Side-chain recognition between a minibinder and L-threonylcarbamoyladenylate synthase

The starting design is a 66-residue minibinder that lays three strands, a loop and part of a helix against a bacterial L-threonylcarbamoyladenylate synthase. All structures and outcomes here are computed rather than measured, with each effect judged by comparing predicted interfaces.

Target sequence: MSETRRIDAADPANPYFRASIREAAARIRSGGVVVFPTRCLYGLGADARDPAAVGRVFDIKLRPKDKPILVLVHRMSDVERFAERVPAYARRIMTRIWPGGVTLVFEASAGVCPLLTAGSGKIGIRLCAHPAAKALLEATGGPITGTSANISEAPACDDISRLDPRIAAAVDLILDAGPLAGGIGSTVVDVTGDHPRILRDGAIPATRILEIAQDRAQMG

Starting design: MKKKRHEEFKSRKNMERFLELVKENLPPEEAAKYFAFEDDISGIYIVQGNEYFEELYQLFEKKYGQ

On the binder's second strand, F35 rests against target V105, S120 and K122, F37 covers target L70, T103, V105 and V188, and D39 pairs with target R126. The loop that follows sets binder D40 and I41 against target T147 and S148. Binder H6 and E8 on the first strand, with I44, I46 and Q48 on the third, gather around the target strand bearing L199 and R200. From the first helix, binder R12 and E16 reach target E153 and K67, respectively.

The first candidate, D40P in the binder's loop, is disfavored by the calculation. The aspartate forms salt bridges with target K61 and R63 and hydrogen bonds with T147 and S148. Proline has no polar side chain for these partners and also restricts the backbone. Either change could matter, but the candidate has no reliable pose in which to tell them apart.

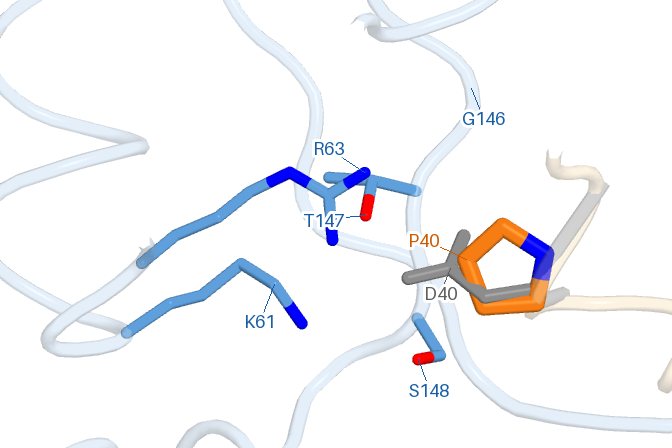
Binder D40P near target K61, R63, T147 and S148, with the old side chain in gray, the new one in orange and target residues in blue. The close-ups each come from a single predicted structure, whose polar contacts are dashed; the text follows the consensus of the predictions, so the two can differ.

The substitution E8W, on the first strand, is strongly disfavored. The glutamate lies along target R200 and pairs with its charge, whereas the binder cannot be placed with confidence once it carries tryptophan. An indole ring can stack on arginine, yet here it apparently fails to replace the salt bridge.

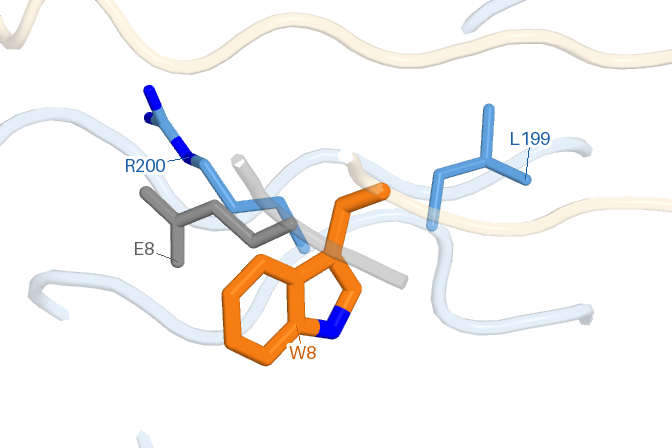
Binder E8W beside target L199 and R200.

Back in the loop, the calculation strongly disfavors D40K. Lysine brings a positive charge to a position that faces target K61 and R63 in the starting design. Repulsion is a reasonable inference, although no dependable pose shows where the lysine would go.

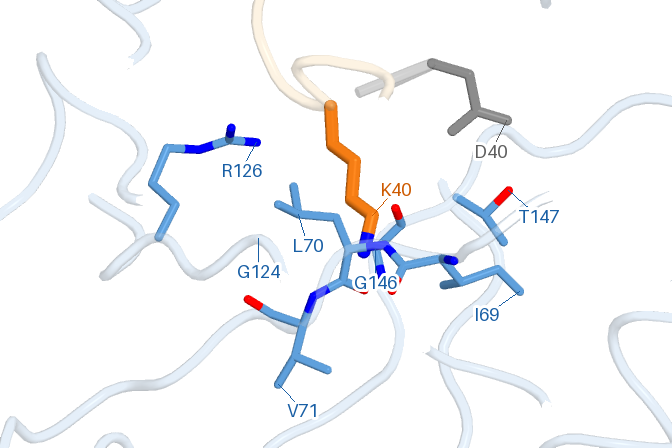
Binder D40K laid onto the earlier design's pose, with target I69, L70, V71, R126 and T147.

In the first helix, E16D is favored over the starting design. Both acids form a salt bridge with target K67, and the aspartate also sits near the like charge of target E153. The shorter side chain may have less freedom to lose on pairing, but the contacts themselves do not explain the gain. This candidate becomes the best design so far.

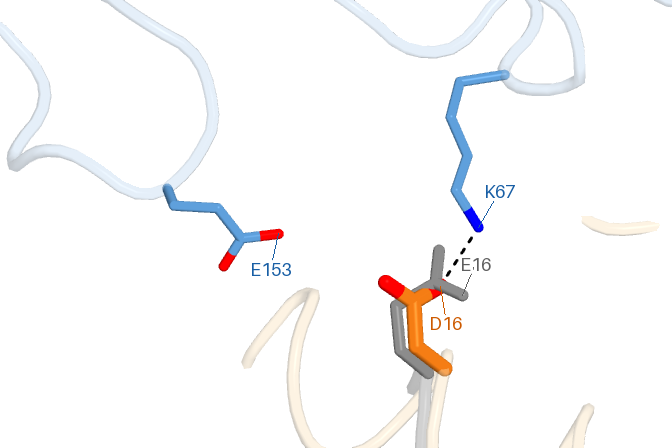
Binder E16D with target K67 and E153.

Adding R12E, one helical turn away, is also favored. The arginine, although paired with target E153 at the start, lies close to the positive charge of target R63. Glutamate removes that opposition, keeps a hydrogen bond to target S152, and gains a salt bridge with K67 and a hydrogen bond to the backbone of E153. Binder E38 now pairs with target K67 too. An acid seems better matched to this basic patch, and R12E is carried forward with E16D.

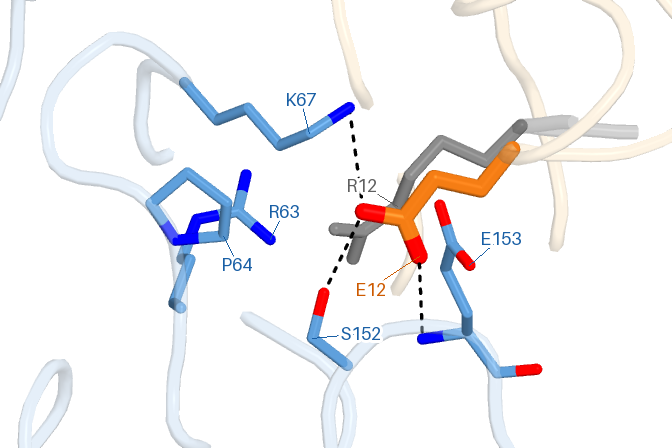
Binder R12E among target R63, K67, S152 and E153.

The loop substitution I41M leaves the calculation about where it was. Methionine retains contact with target G43 and the stretch from G146 to S148, and reaches L72 while giving up F36, T38, L41 and Y42. Elsewhere, binder K23 gains a salt bridge with target D66, and binder E12 loses its hydrogen bond to target S152. These exchanges may roughly cancel, and isoleucine stays.

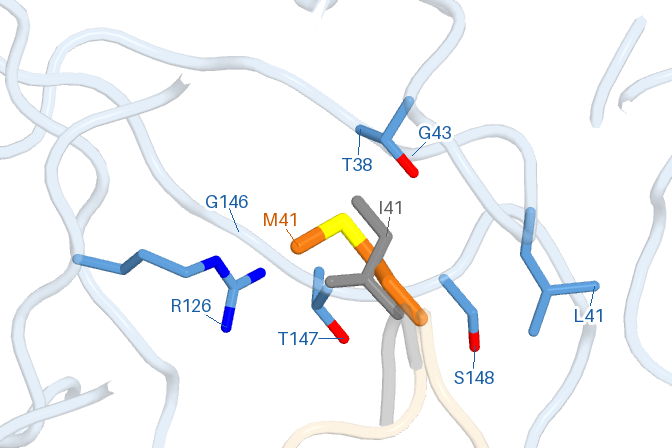
Binder I41M with target T38, L41, G43 and G146 to S148.

On the second strand, E38H is favored by the calculation. The glutamate forms salt bridges with target R63 and K67, while histidine instead nestles against K67 and P68. Binder I41 gains a backbone hydrogen bond with target L41 and contact with L72, and binder F35 regains target V105, though binder E12 loses its hydrogen bonds to target S152 and E153. With other binder acids already serving R63 and K67, a better seating of the strand and loop may outweigh the lost pairs. H38 joins the best design so far.

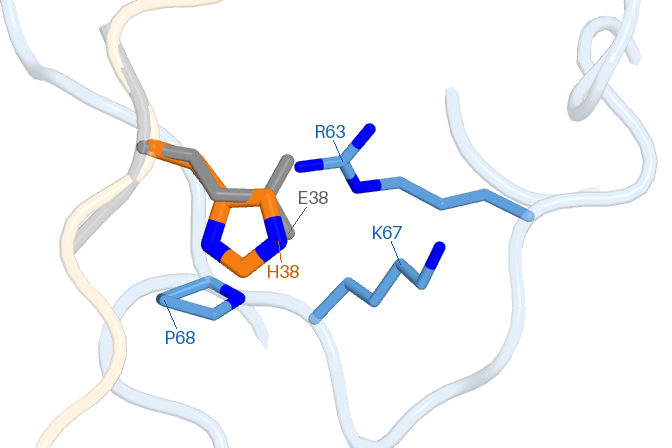
Binder E38H beside target R63, K67 and P68.

Tried in this new background, D40K is again strongly disfavored. The aspartate here pairs with target R63 and hydrogen bonds to T147, and the lysine candidate yields no trustworthy placement. Together with the proline result, this suggests that the site calls for a small, negatively charged hydrogen-bond acceptor.

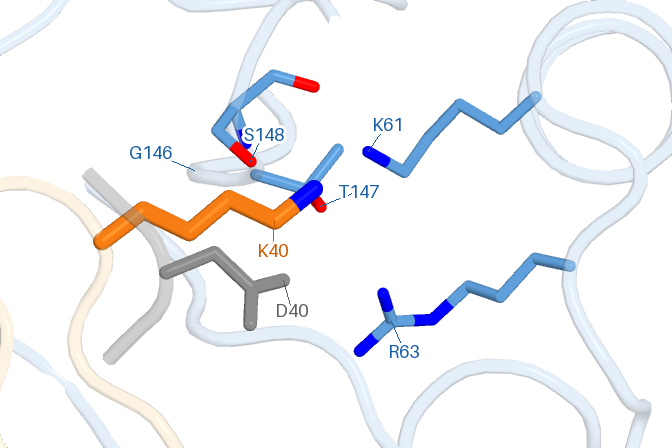
Binder D40K laid onto the earlier design's pose, near target K61, R63, T147 and S148.

The calculation is indifferent to S42N, further along the loop. Serine only grazes target C40, L41 and R126, and asparagine settles against target G185. Meanwhile binder F37 loses target L70, and binder I41 trades target L72 and S148 for G43. The packing seems to shift without net benefit, so serine is retained.

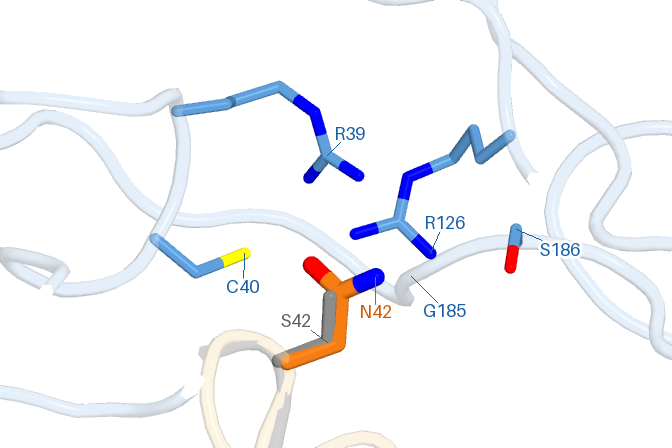
Binder S42N with target C40, R126 and G185.

The candidate carrying H38F is heavily disfavored. Histidine's fit against target K67 and P68 gives way to an uncertain pose, so an aromatic ring alone is not enough on this part of the second strand. Both glutamate and histidine support a defined interface, which hints that the position needs some polarity or cannot accommodate the larger ring.

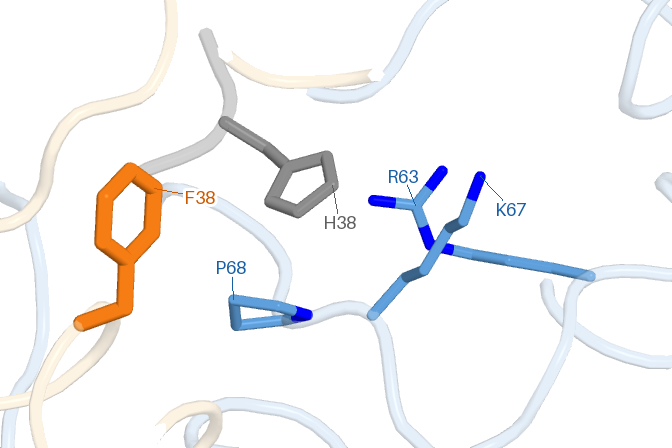
Binder H38F laid onto the earlier design's pose, beside target R63, K67 and P68.

In the helix, D16Q is disfavored by a wide margin. The aspartate's salt bridge with target K67 disappears, and glutamine scarcely reaches the lysine. Relief from the like charge of target E153 evidently does not compensate. Since both acids tried here pair with K67, negative charge appears to be the main requirement, with length a refinement.

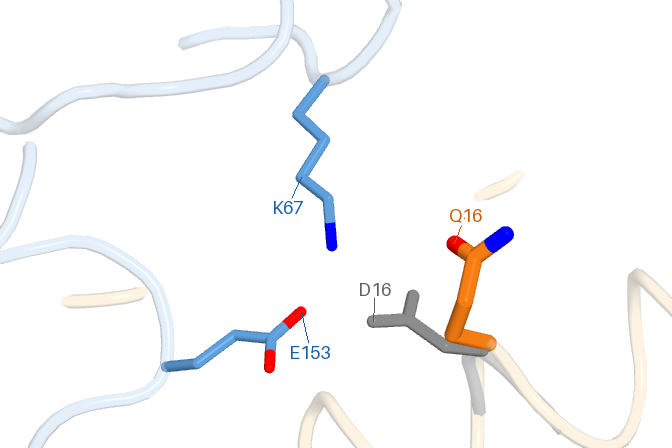
Binder D16Q with target K67 and E153.

Reversing a charge on the first strand with E8R is strongly disfavored. An arginine would face target R200 where the glutamate made a salt bridge, and the complex is no longer predicted with confidence. Tryptophan and arginine both remove the carboxylate and add bulk, which points to a need for a modestly sized acid.

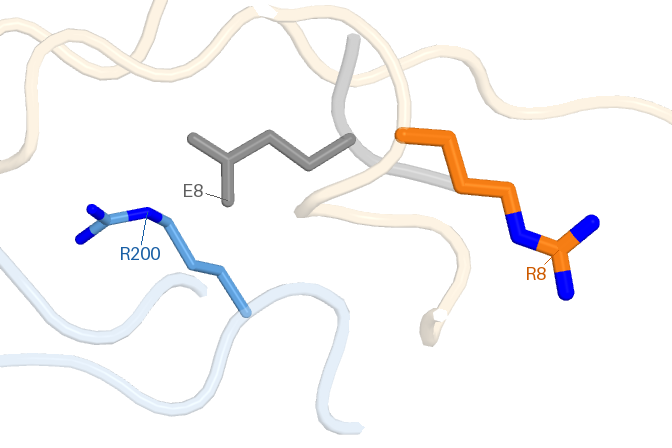
Binder E8R laid onto the earlier design's pose, next to target R200.

The helix substitution N14E is neither favored nor disfavored. Neither side chain makes lasting contact with the target, and asparagine is kept. The contrast with R12E suggests that negative charge on this helix helps only where it meets a partner.

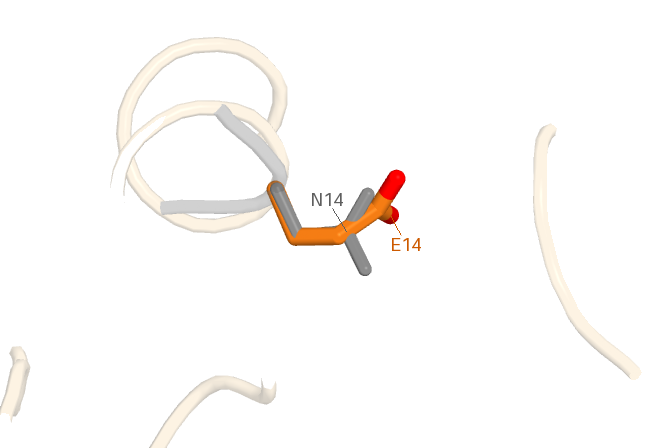
Binder N14E, with no target residue close enough to be drawn.

The calculation strongly disfavors I41E in the loop. Isoleucine fits against target T38, L72 and G146 to S148, with its backbone bonded to target L41. Glutamate moves to target R39 and R126, forming a salt bridge with the latter and a backbone hydrogen bond with C40. Binder E12 gains contacts, but binder H6 loses its hydrogen bond to target I198, and binder H38 leaves target P68. Given that methionine is tolerated, the likely cost is the loss of nonpolar packing, which new salt bridges do not repay.

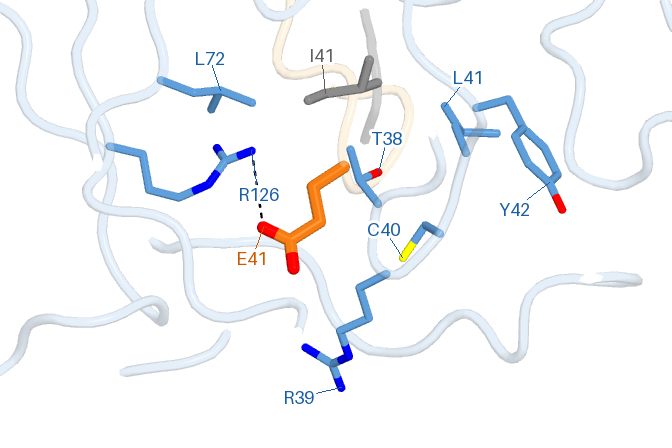
Binder I41E among target T38, R39, C40, L41, L72 and R126.

On the third strand, Q48W is sharply disfavored. Glutamine hydrogen bonds to target K122 and D190 while touching L199, and tryptophan keeps only the L199 contact. Binder F35 also loses target V105 and S120, and binder H6 loses its bond to the backbone of target I198. The amide can both donate and accept hydrogen bonds, and the bulky ring probably disturbs its neighbors as well as removing those links.

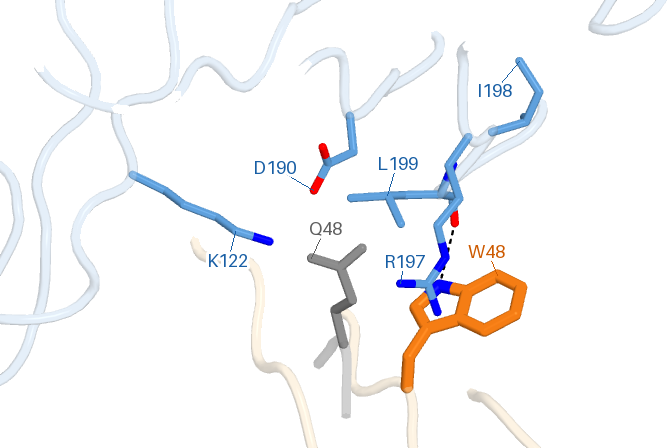
Binder Q48W with target K122, D190, I198 and L199.

The loop substitution S42E makes no appreciable difference to the calculation. In place of serine's glancing contacts, glutamate forms salt bridges with target R39 and R126 and hydrogen bonds with S186. Next door, however, binder I41 loses its backbone bond to target L41 and its packing against L72 and S148. The new polar contacts may come at the neighbor's expense, and the substitution is not kept.

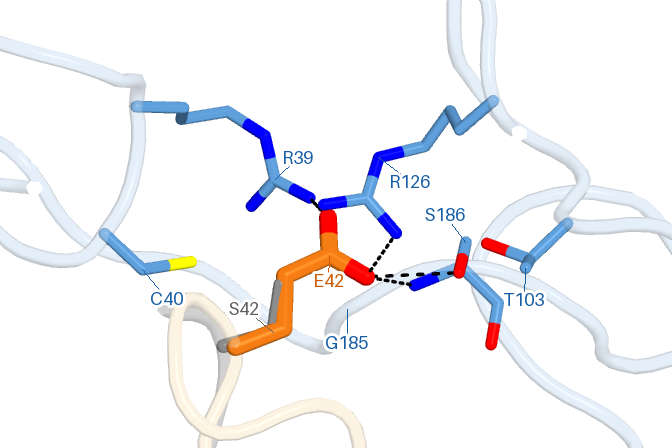
Binder S42E near target R39, R126, G185 and S186.

In the helix, E12Y is strongly disfavored. Tyrosine still lies against target K67 and also touches E153, but it cannot reproduce the glutamate's salt bridge with K67. Glutamate is favored over both arginine and tyrosine here, so charge seems to matter more than added surface.

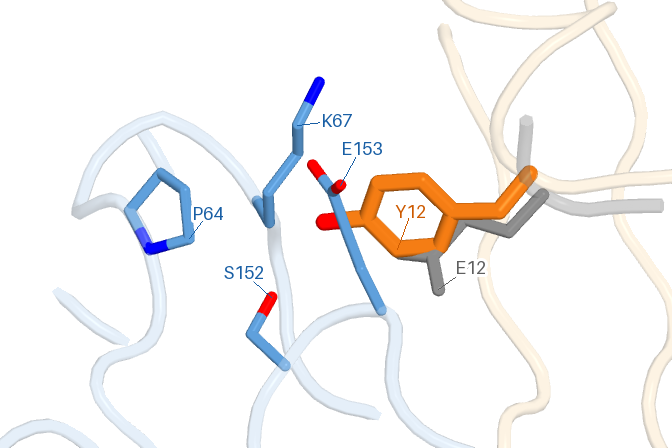
Binder E12Y with target P64, K67, S152 and E153.

The best design overall combines R12E, E16D and E38H. The calculation favors it greatly over the start, and its interface is predicted with confidence.

Final design: MKKKRHEEFKSEKNMDRFLELVKENLPPEEAAKYFAFHDDISGIYIVQGNEYFEELYQLFEKKYGQ

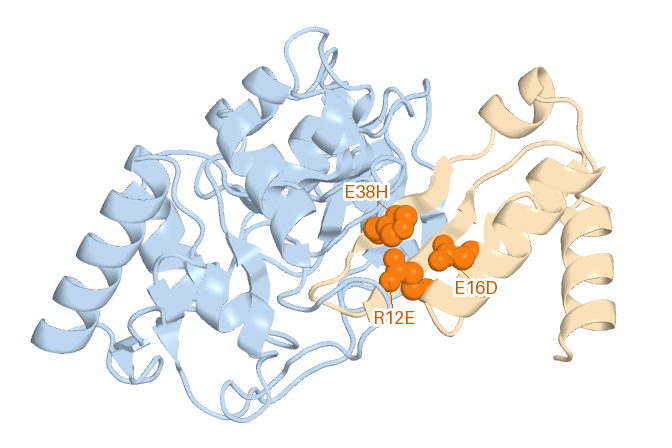
The whole final complex, with the target in pale blue, the binder in pale orange and the side chains that differ from the start as orange spheres.

Against this target, the predictions favor nonpolar packing bordered by precisely placed acids. Binder F35, F37, I44 and I46 supply much of the modelled packing, supported by H6 at the backbone of target I198 and D39 at target R126, although none of these positions is varied. The favored acids each have a basic partner: binder E8 meets target R200, binder D40 meets target R63, and binder E12 and D16 share target K67. Binder position 41 suits a nonpolar side chain such as isoleucine or methionine, position 38 suits histidine, and position 48 suits a glutamine that links target K122 and D190.

The predictions argue against removing or reversing the charge of those acids, putting an acid at binder position 41, or placing phenylalanine at 38 or tryptophan at 48. Binder positions 14 and 42 tolerate the polar substitutions tried but gain nothing from them. An extra salt bridge does not by itself improve the predicted interface, and is best judged together with the packing and backbone hydrogen bonds that change around it.